# Antibody Fv variants against a phage XkdN-like tail assembly chaperone

Target, the phage XkdN-like tail assembly chaperone protein (TAC) from Aneurinibacillus: MAIVNIQDVIAKRKAKVEEKIATVYIPSLEGEIKIKAPSREDLREYDHALVYERTKENDSEVLQKATEKIILRNVVEPNLKDKDLIEALGCKKNPSAVVQEFFEVVEIPQVALFILNLAGRDNAAPVRLVDDLKN

Starting Fv, with heavy (H:) and light (L:) chains each numbered sequentially: VH: QVQLQQSGPRLVRPSQTLSLTCAISGDSITNDFVYWSWIRQSPSRGLEWLGRTFYVDEWKNDYAVSVKSRITVNPDTSRNQFTLQLNSVTPEDTALYYCARKSVYLIDMGKDYWGQGTLVTVSS VL: QSALTQPASVSGSPGQSITISCTGTSSDLEKTLDVTWYQQHPDKAPKVLLYYLYLRPSGVSSRFSGSKSGNTASLTISGLQAEDQADYHCSSKGKEEPLVFGGGTKLTVL

The two are predicted to dock like this:
């Protein structure tokens, strides 16, 4: 096992990062949507809300709003920011409410969980100490 | 893998202080996305949340109304552990005490980690 | 006296479906999705079965499902099995505390 070489790191980082896309069935719509993995920036904003905006009085509301935002940004098809869709759902004055109108309340956390799982939060390869490996 | 290991005495006399320790492995006590919690269980009252400590720029605490005047939960960052102190105990404080790590992050909320439990008897 | 009311016991035979209710007394379950169900076998710590009302953690059977109607959340266990015999607790946010529990329900299989 070799120490990481800087040229090897540069080559790995220059490789194109394939966008992770998945198809999810939505029962209330009797149809499918396409979702993508959140960007690093989307995940930082999600994490920041959960850490800095929570209080013991509003923690469920903060989680709900962060959940809706990650959906709004990471549903690829259909486009939830489409002007005609927003107007049809009565969200012209508050476009961010489209998530609440497009999905049933029970579907929202499930869609968000699929999006977050595409980011691989639970499946990241672990860092291990070489000297602590046992036979 | 996160593990919580509890230690502390199993018998405490009335009017004394109950002290329990929860040692953390597989995570840091300064993890911003979790609450380090104490919960107890008795046949008469079931599960009761007692309090928590957590770190967001500084250490913060929340305590149950019923024990607020007697409870302290303290982090120990150098040993990666946290403690429960419950003053002036009575026989009504006899219970099975758990420490727990409870995540605020949606993907991790189904992964509560609980200590093994410590049955504490308060009697003369 | 619990902020959440559960039946003390329920029973069923293997293969049946059963439902355990959790009704807010001082908690307002109608306005929240923050409801968690725990399974607790004897001499063991509670384990999360469902969180955020409907979500199953990895490794939890699809036989466990959650629902809500008004101020009552429900845990449904389909295809009841002997190992489902355990205590079941619900939890949610309380008025002055971030976490309150129901009184618990003992499930007896046959």
């Amino acid at each position: 096992m070799a120490i990481v070489n800087i040229q090897d790191v540069i080559a790995k980082r220059k490789a194109k990062v394939e966008e992770k896309i998945a198809t999810v069935y939505i029962p209330s719509l009797e149809g499918e949507i396409k979702i993508k993995a959140p960007s690093r920036e989307d995940l930082r904003e999600y994490d920041h809300a959960l850490v800095y905006e929570r209080t013991k009085e509003n923690d469920s509301e903060v989680l709900q709003k962060a959940t809706e935002k990650i959906i709004l940004r990471n549903v690829v098809e259909p486009n939830l920011k489409d002007k005609d869709l927003i107007e049809a759902l009565g969200c012209k004055k508050n476009p961010s409410a489209v998530v609440q109108e497009f999905f049933e309340v029970v579907e929202i956390p499930q869609v968000a969980l699929f999006i977050l799982n595409l980011a691989g939060r639970d499946n990241a390869a672990p860092v291990r100490l070489v000297d602590d490996l046992k036979n | 893998q996160v593990q919580l290991q509890q230690s502390g005495p199993r018998l405490v006399r009335p009017s004394q202080t109950l002290s329990l320790t929860c040692a953390i492995s597989g995570d840091s006590i300064t993890n911003d996305f979790v609450y380090w919690s104490w919960i107890r269980q008795s046949p008469s009252r079931g599960l009761e949340w007692l309090g928590r400590t957590f770190y967001v720029d500084e250490w913060k605490n929340d305590y149950a109304v019923s024990v607020k005047s007697r409870i302290t939960v303290n982090p120990d960052t150098s040993r990666n552990q946290f403690t429960l102190q419950l003053n002036s105990v009575t026989p009504e404080d006899t219970a099975l005490y758990y420490c727990a790590r409870k995540s605020v992050y949606l993907i991790d909320m189904g992964k509560d980690y609980w200590g093994q439990g410590t049955l504490v008897t308060v009697s003369s | 006296q619990s902020a959440l009311t559960q039946p003390a016991s329920v029973s069923g035979s293997p293969g049946q479906s059963i439902t355990i209710s959790c009704t807010g007394t001082s908690s307002d379950l109608e306005k929240t999705l923050d409801v968690t169900w725990y399974q607790q076998h004897p001499d063991k710590a509670p384990k999360v079965l469902l969180y955020y009302l409907y979500l199953r953690p990895s490794g939890v059977s699809s036989r466990f499902s959650g629902s809500k109607s008004g101020n009552t959340a429900s845990l449904t266990i389909s295809g009841l099995q002997a190992e489902d015999q355990a205590d079941y607790h619900c939890s949610s946010k309380g008025k002055e505390e971030p976490l309150v529990f129901g009184g618990g329900t003992k499930l007896t299989v046959l």

All structures and outcomes here are computed predictions about the binding interface, not measurements.

## CDR-H3 and the surrounding loops

In round 1, H:Val56→Leu + H:Val104→Gln + H:Tyr105→His is predicted to make the Fv bind the target worse. In the starting design, H:Tyr105 lies against target Tyr46, Asp47, Leu50 and Arg121, and hydrogen-bonds to Asp47 and Arg121. H:Val56 rests on target Val51 and Tyr52, and H:Val104 on target Arg54. The shorter histidine may fail to span the tyrosine's partners, but the variant cannot be placed reliably and the three effects cannot be separated. The start remains the working design.

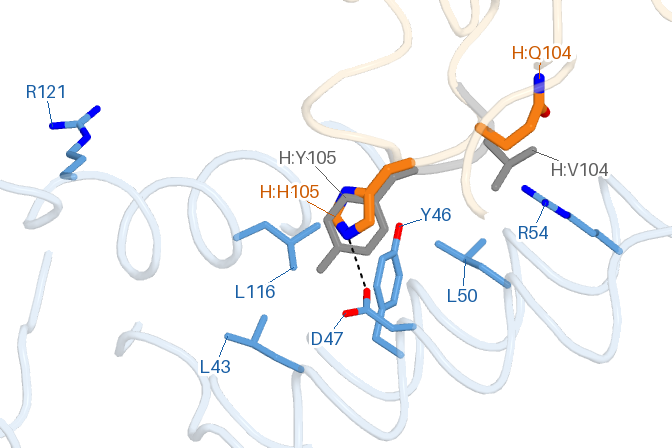
H:Tyr105→His and H:Val104→Gln near target Asp47, Leu50, Arg54 and Arg121, with old side chains in gray, new ones in orange and target residues in blue. Only one of the repeated predictions is pictured each time, with dashes for its possible hydrogen bonds; the text goes by what most predictions agree on, which may be fewer bonds.

Carrying H:Tyr105→Phe + H:Leu106→Tyr + L:Asp34→Ala in round 2, the Fv is predicted to be a far weaker binder than the working design. Phenylalanine keeps the ring of H:Tyr105 but lacks its hydroxyl, and alanine cannot reproduce the hydrogen bond from L:Asp34 to target Ser60. H:Leu106, which sits against target Leu116, also becomes bulkier. No dependable pose emerges, so lost hydrogen bonds and crowding are only possible causes.

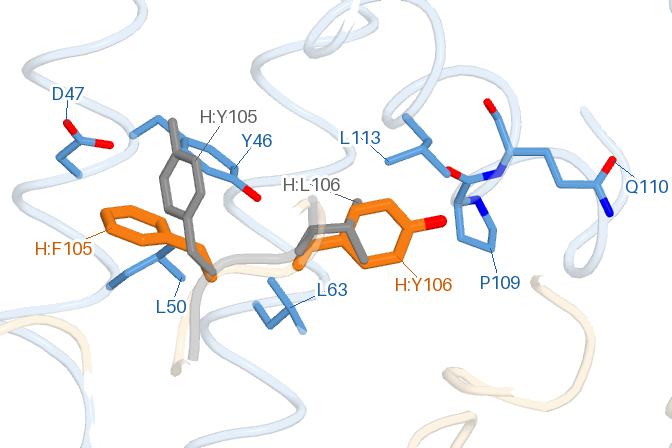
H:Tyr105→Phe and H:Leu106→Tyr, laid onto the working design's pose, near target Tyr46, Asp47, Leu50 and Leu113.

For round 3, H:Val56→Leu + H:Leu106→Phe + H:Asp108→His, the prediction is weakened binding. H:Asp108 sits close to the like charge of target Asp122, so replacing it could relieve repulsion. The other substitutions enlarge side chains already touching target Val51, Tyr52 and Leu116, which may cost more than any such relief gains. The new contacts are too uncertain to tell.

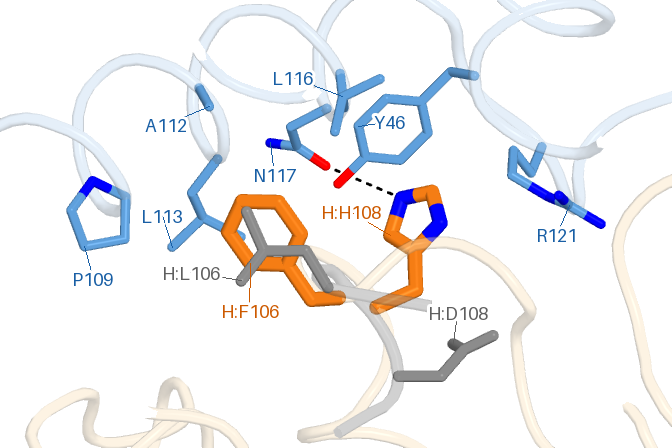
H:Leu106→Phe and H:Asp108→His with target Leu113, Leu116, Asn117 and Arg121.

In round 4, L:Thr32→Ser has essentially no effect on predicted binding. Both residues only graze target Ser60. Serine keeps the hydroxyl and drops a methyl group that apparently does little at this edge of the interface. The working design keeps threonine.

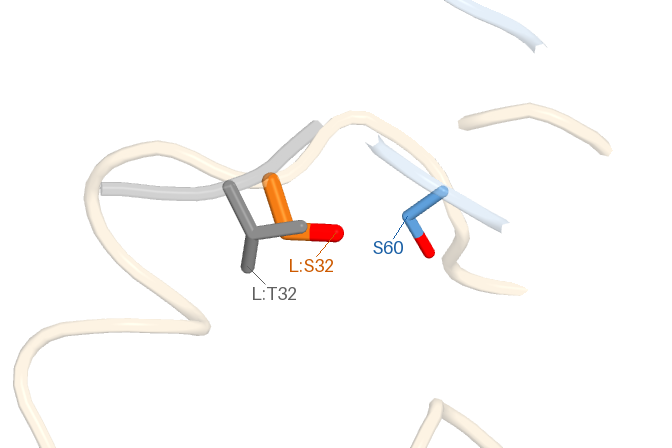
L:Thr32→Ser beside target Ser60.

Round 5 introduces H:Val56→Ile + L:Leu55→Thr + L:Lys93→Glu, and predicted affinity worsens. L:Leu55 covers target Pro109, Gln110 and Leu113, a largely nonpolar helical patch that a smaller, more polar threonine may fill poorly. L:Lys93 lies against target Glu57, so glutamate would bring a negative charge to an acidic stretch. Either could matter, as could the extra bulk near target Val51 and Tyr52, but the variant has no trustworthy pose to check.

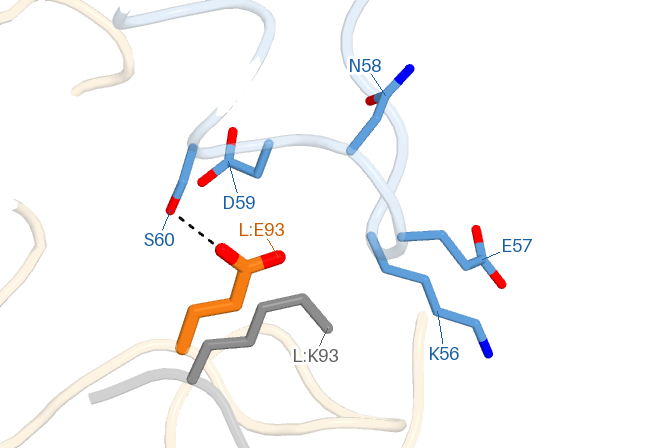
L:Lys93→Glu with the target segment from Lys56 to Ser60.

Under H:Val104→Leu + H:Leu106→Phe + L:Tyr51→Ala in round 6, the interface is expected to become weaker. The heavy-chain substitutions add bulk against target Arg54 and Leu116, while alanine removes a framework ring that brushes target Leu113. The variant's placement is uncertain. H:Leu106→Phe also features in round 3, but it has companions both times and cannot be singled out.

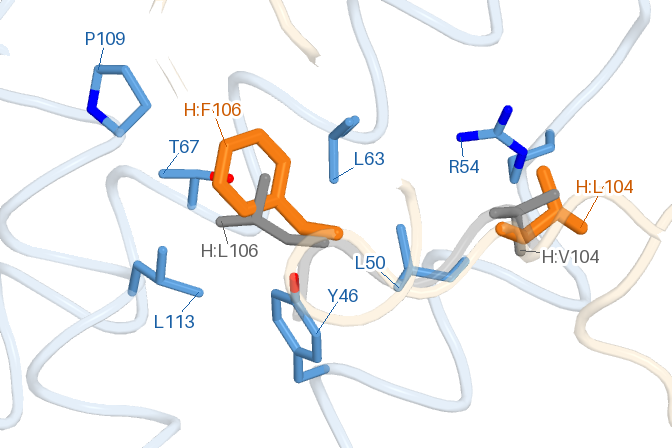
H:Leu106→Phe and H:Val104→Leu, superposed on the working design's pose, near target Tyr46, Leu50, Arg54 and Leu113.

In round 7, H:Asp108→Tyr alone makes the Fv bind worse in the prediction. It removes the negative charge near target Asp122, yet no clear binding arrangement results. A large ring may fit poorly beside this target loop, or aspartate may help shape CDR-H3. Nearby like charges are not enough to show that a residue is worth replacing.

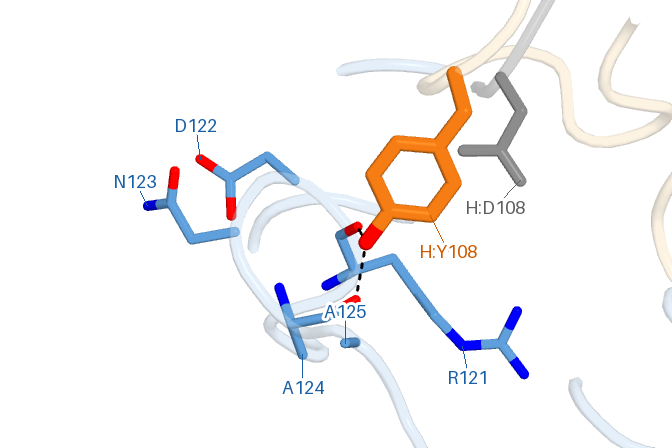
H:Asp108→Tyr beside target Arg121, Asp122 and Asn123.

## CDR-L2 and the adjoining framework

With L:Tyr51→Val in round 8, the Fv is predicted to be a weaker binder than the working design. The tyrosine makes only glancing contact with target Leu113, and the valine variant cannot be positioned with confidence, so the contacts do not explain the loss. One possibility is that this framework ring supports the neighbouring loops.

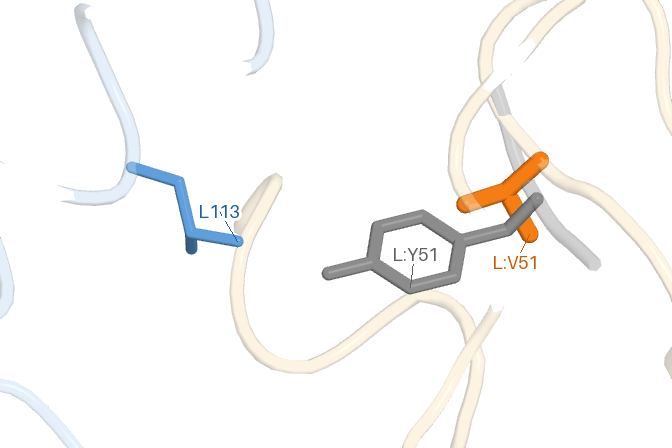
L:Tyr51→Val beside target Leu113.

For round 9, H:Leu106→Val + L:Tyr52→Ala + L:Leu55→Phe, the computed result is greatly weakened binding. L:Tyr52 rests on target Leu63 and Pro109, bridging separate helical segments in a way alanine is probably too small to match. Valine also shortens the side chain facing target Leu116, and phenylalanine puts a rigid ring where L:Leu55 fits. Disrupted hydrophobic packing is a reasonable inference, although the new geometry is unresolved.

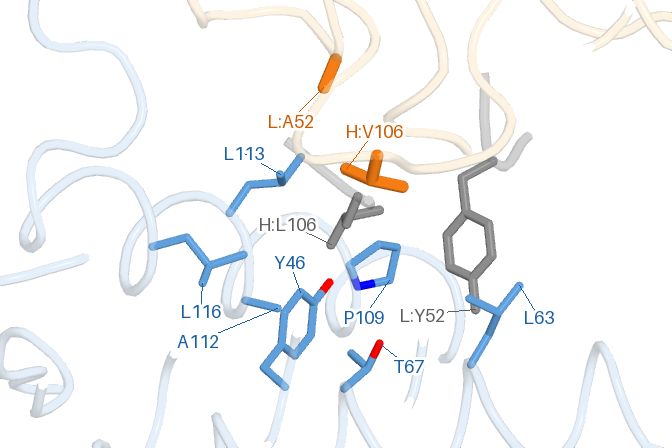
H:Leu106→Val and L:Tyr52→Ala with target Leu63, Pro109, Leu113 and Leu116.

In round 10, L:Tyr52→Trp weakens predicted binding. The position facing target Leu63 and Pro109 stays aromatic, but its ring system grows and its hydroxyl disappears. Although the model gives no firm contacts for tryptophan, the result suggests that tyrosine's particular shape or polarity matters more than added surface.

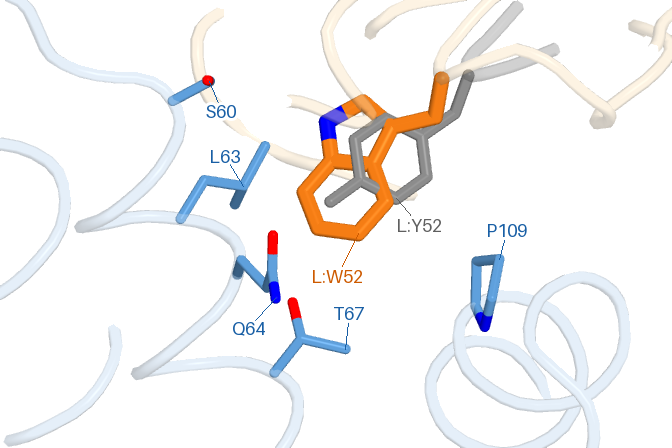
L:Tyr52→Trp among target Leu63, Gln64, Thr67 and Pro109.

## CDR-H2 and the light-chain loops

Round 11 makes the substitution H:Asp57→Ile, and computed affinity falls. The aspartate both touches target Tyr52 and hydrogen-bonds to it. An isoleucine side chain could offer packing but no hydrogen bond, which plausibly accounts for the loss, though its actual position is uncertain.

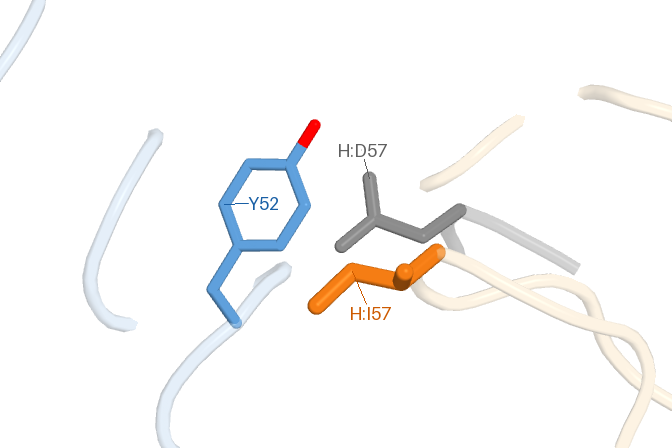
H:Asp57→Ile beside target Tyr52.

Under L:Thr32→Val + L:Leu33→Ile + L:Leu55→Arg in round 12, the interface is expected to become much weaker. Arginine brings a long, charged side chain to the patch of target Pro109, Gln110 and Leu113, where burying a charge could be costly. Isoleucine changes the branching against target Val105, and valine removes a hydroxyl near target Ser60. No reliable complex shows which matters most, and the working design is still the starting Fv.

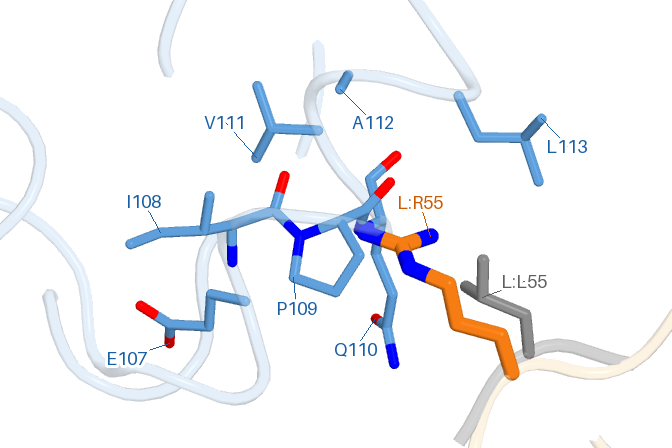
L:Leu55→Arg, laid onto the working design's pose, near target Pro109, Gln110 and Leu113.

In round 13, L:Lys93→Asn is predicted to make the Fv bind the target far better. Lysine lies against target Glu57 without forming a salt bridge. Asparagine instead contacts target Ser60 and hydrogen-bonds to it, and L:Asp34 now packs against that serine too. A short, neutral amide seems to suit this spot better than a long, flexible cation, despite the acidic surroundings. The substitution enters the working design.

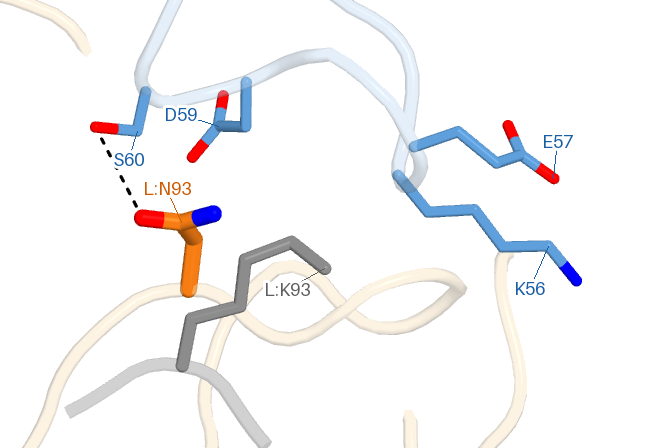
L:Lys93→Asn with target Lys56, Glu57, Asp59 and Ser60.

Carrying H:Val56→Gln in round 14, the Fv is modelled as a weaker binder than the updated working design. Glutamine keeps valine's contacts with target Val51 and Tyr52 and adds a hydrogen bond to the backbone of Val51. However, neighbouring H:Asp57 loses its hydrogen bond to target Tyr52. The exchange appears unfavorable, in keeping with round 11, and valine stays.

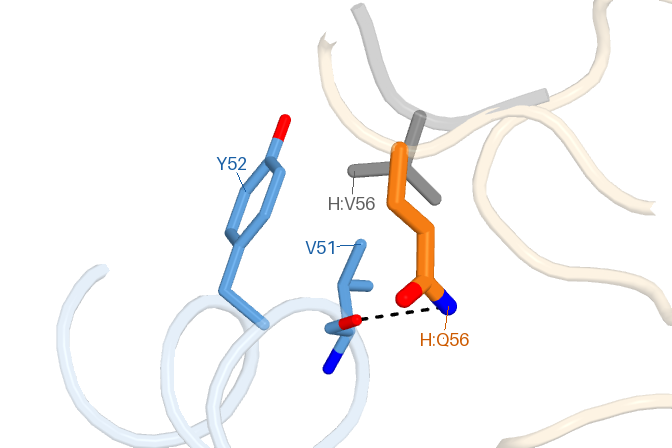
H:Val56→Gln beside target Val51 and Tyr52.

For round 15, L:Tyr54→Val, the prediction is improved binding. In the working design the tyrosine lies across target Val105, Val106 and Pro109, and valine retains the latter two. Elsewhere, H:Asp32 gains a backbone hydrogen bond with target Arg54, H:Phe54 meets that same arginine and H:Val56 reaches target Thr55, while H:Leu106 loses contact with target Leu113. The smaller side chain may let the whole Fv settle differently, since the gains lie away from the substitution. It is carried forward.

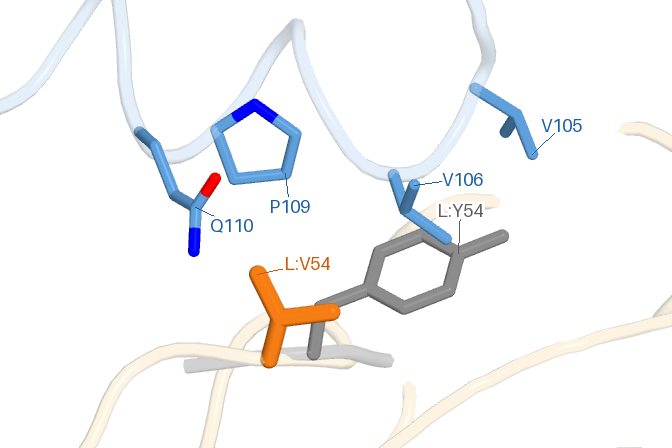
L:Tyr54→Val with target Val105, Val106, Pro109 and Gln110.

## CDR-H1 and CDR-L3

In round 16, H:Asp32→Ile + H:Phe33→Ser + L:Glu97→Asp improves predicted binding. H:Ile32 keeps the contact with target Val51, now with a matching nonpolar side chain, but loses the backbone hydrogen bond with target Arg54. H:Ser33 gives up the phenylalanine's packing against target Asp47 and Val51. L:Asp97 forms a salt bridge with target Lys56, whereas the longer glutamate has no lasting target contact.

H:Asp62 and H:Tyr63 also engage target Lys56, through packing and a backbone hydrogen bond respectively. H:Val104 gains a backbone hydrogen bond with target Arg54, while H:Tyr35 loses its hold on target Arg54 and Asp59. The new grip on this target loop may outweigh the losses, but no single substitution can be credited. All three are kept.

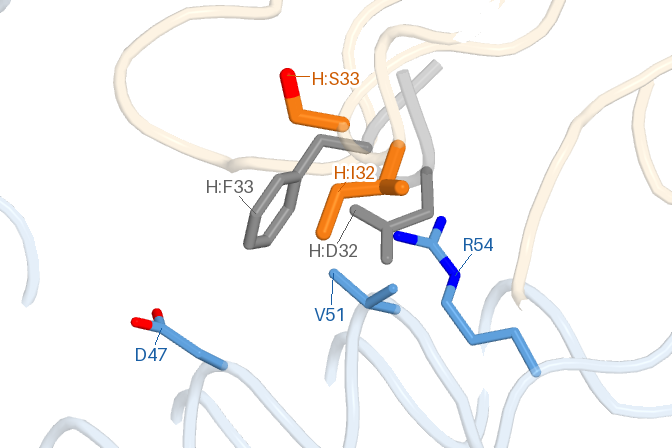
H:Asp32→Ile and H:Phe33→Ser near target Asp47, Val51 and Arg54.

## The whole interface

The best design in the series carries H:Asp32→Ile + H:Phe33→Ser + L:Tyr54→Val + L:Lys93→Asn + L:Glu97→Asp. It is predicted to bind far better than the start, and its interface is modelled with confidence.

Its sequence: VH: QVQLQQSGPRLVRPSQTLSLTCAISGDSITNISVYWSWIRQSPSRGLEWLGRTFYVDEWKNDYAVSVKSRITVNPDTSRNQFTLQLNSVTPEDTALYYCARKSVYLIDMGKDYWGQGTLVTVSS VL: QSALTQPASVSGSPGQSITISCTGTSSDLEKTLDVTWYQQHPDKAPKVLLYYLVLRPSGVSSRFSGSKSGNTASLTISGLQAEDQADYHCSSNGKEDPLVFGGGTKLTVL

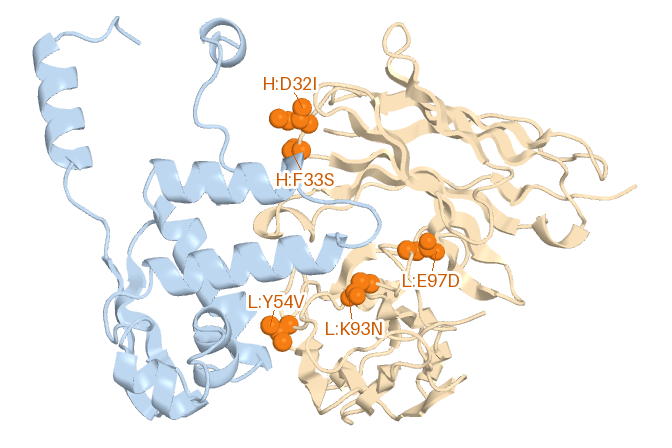
The whole final complex, with the target in pale blue, the binder in pale orange and side chains that differ from the start as orange spheres.

On the target's helical surfaces, the predictions favor closely fitted nonpolar and aromatic side chains. L:Leu33, L:Leu53, L:Val54 and L:Leu55 cover the stretch from target Val105 to Leu113, with compact valine preferred to tyrosine at L:54. L:Tyr52 and H:Met109 meet target Leu63, and H:Ile107 lies on target Leu113 and Arg121. H:Ile32, H:Val56 and H:Tyr105 gather around target Val51.

From target Arg54 to Ser60, they favor well-placed polar groups. The clearest single preference is asparagine at L:93, which joins L:Asp34 at target Ser60. Salt bridges link L:Asp97 to target Lys56 and H:Arg52 to target Asp59, though neither is tested in isolation.

Single substitutions argue against glutamine at H:56, isoleucine at H:57, tyrosine at H:108, valine at L:51 and tryptophan at L:52. Replacing H:Val104, H:Tyr105, H:Leu106 or L:Leu55 also looks unfavorable, but that evidence comes only from combinations. Overall, the predictions favor keeping the helical packing free of extra bulk or charge and offering short polar side chains to target Lys56 and Ser60.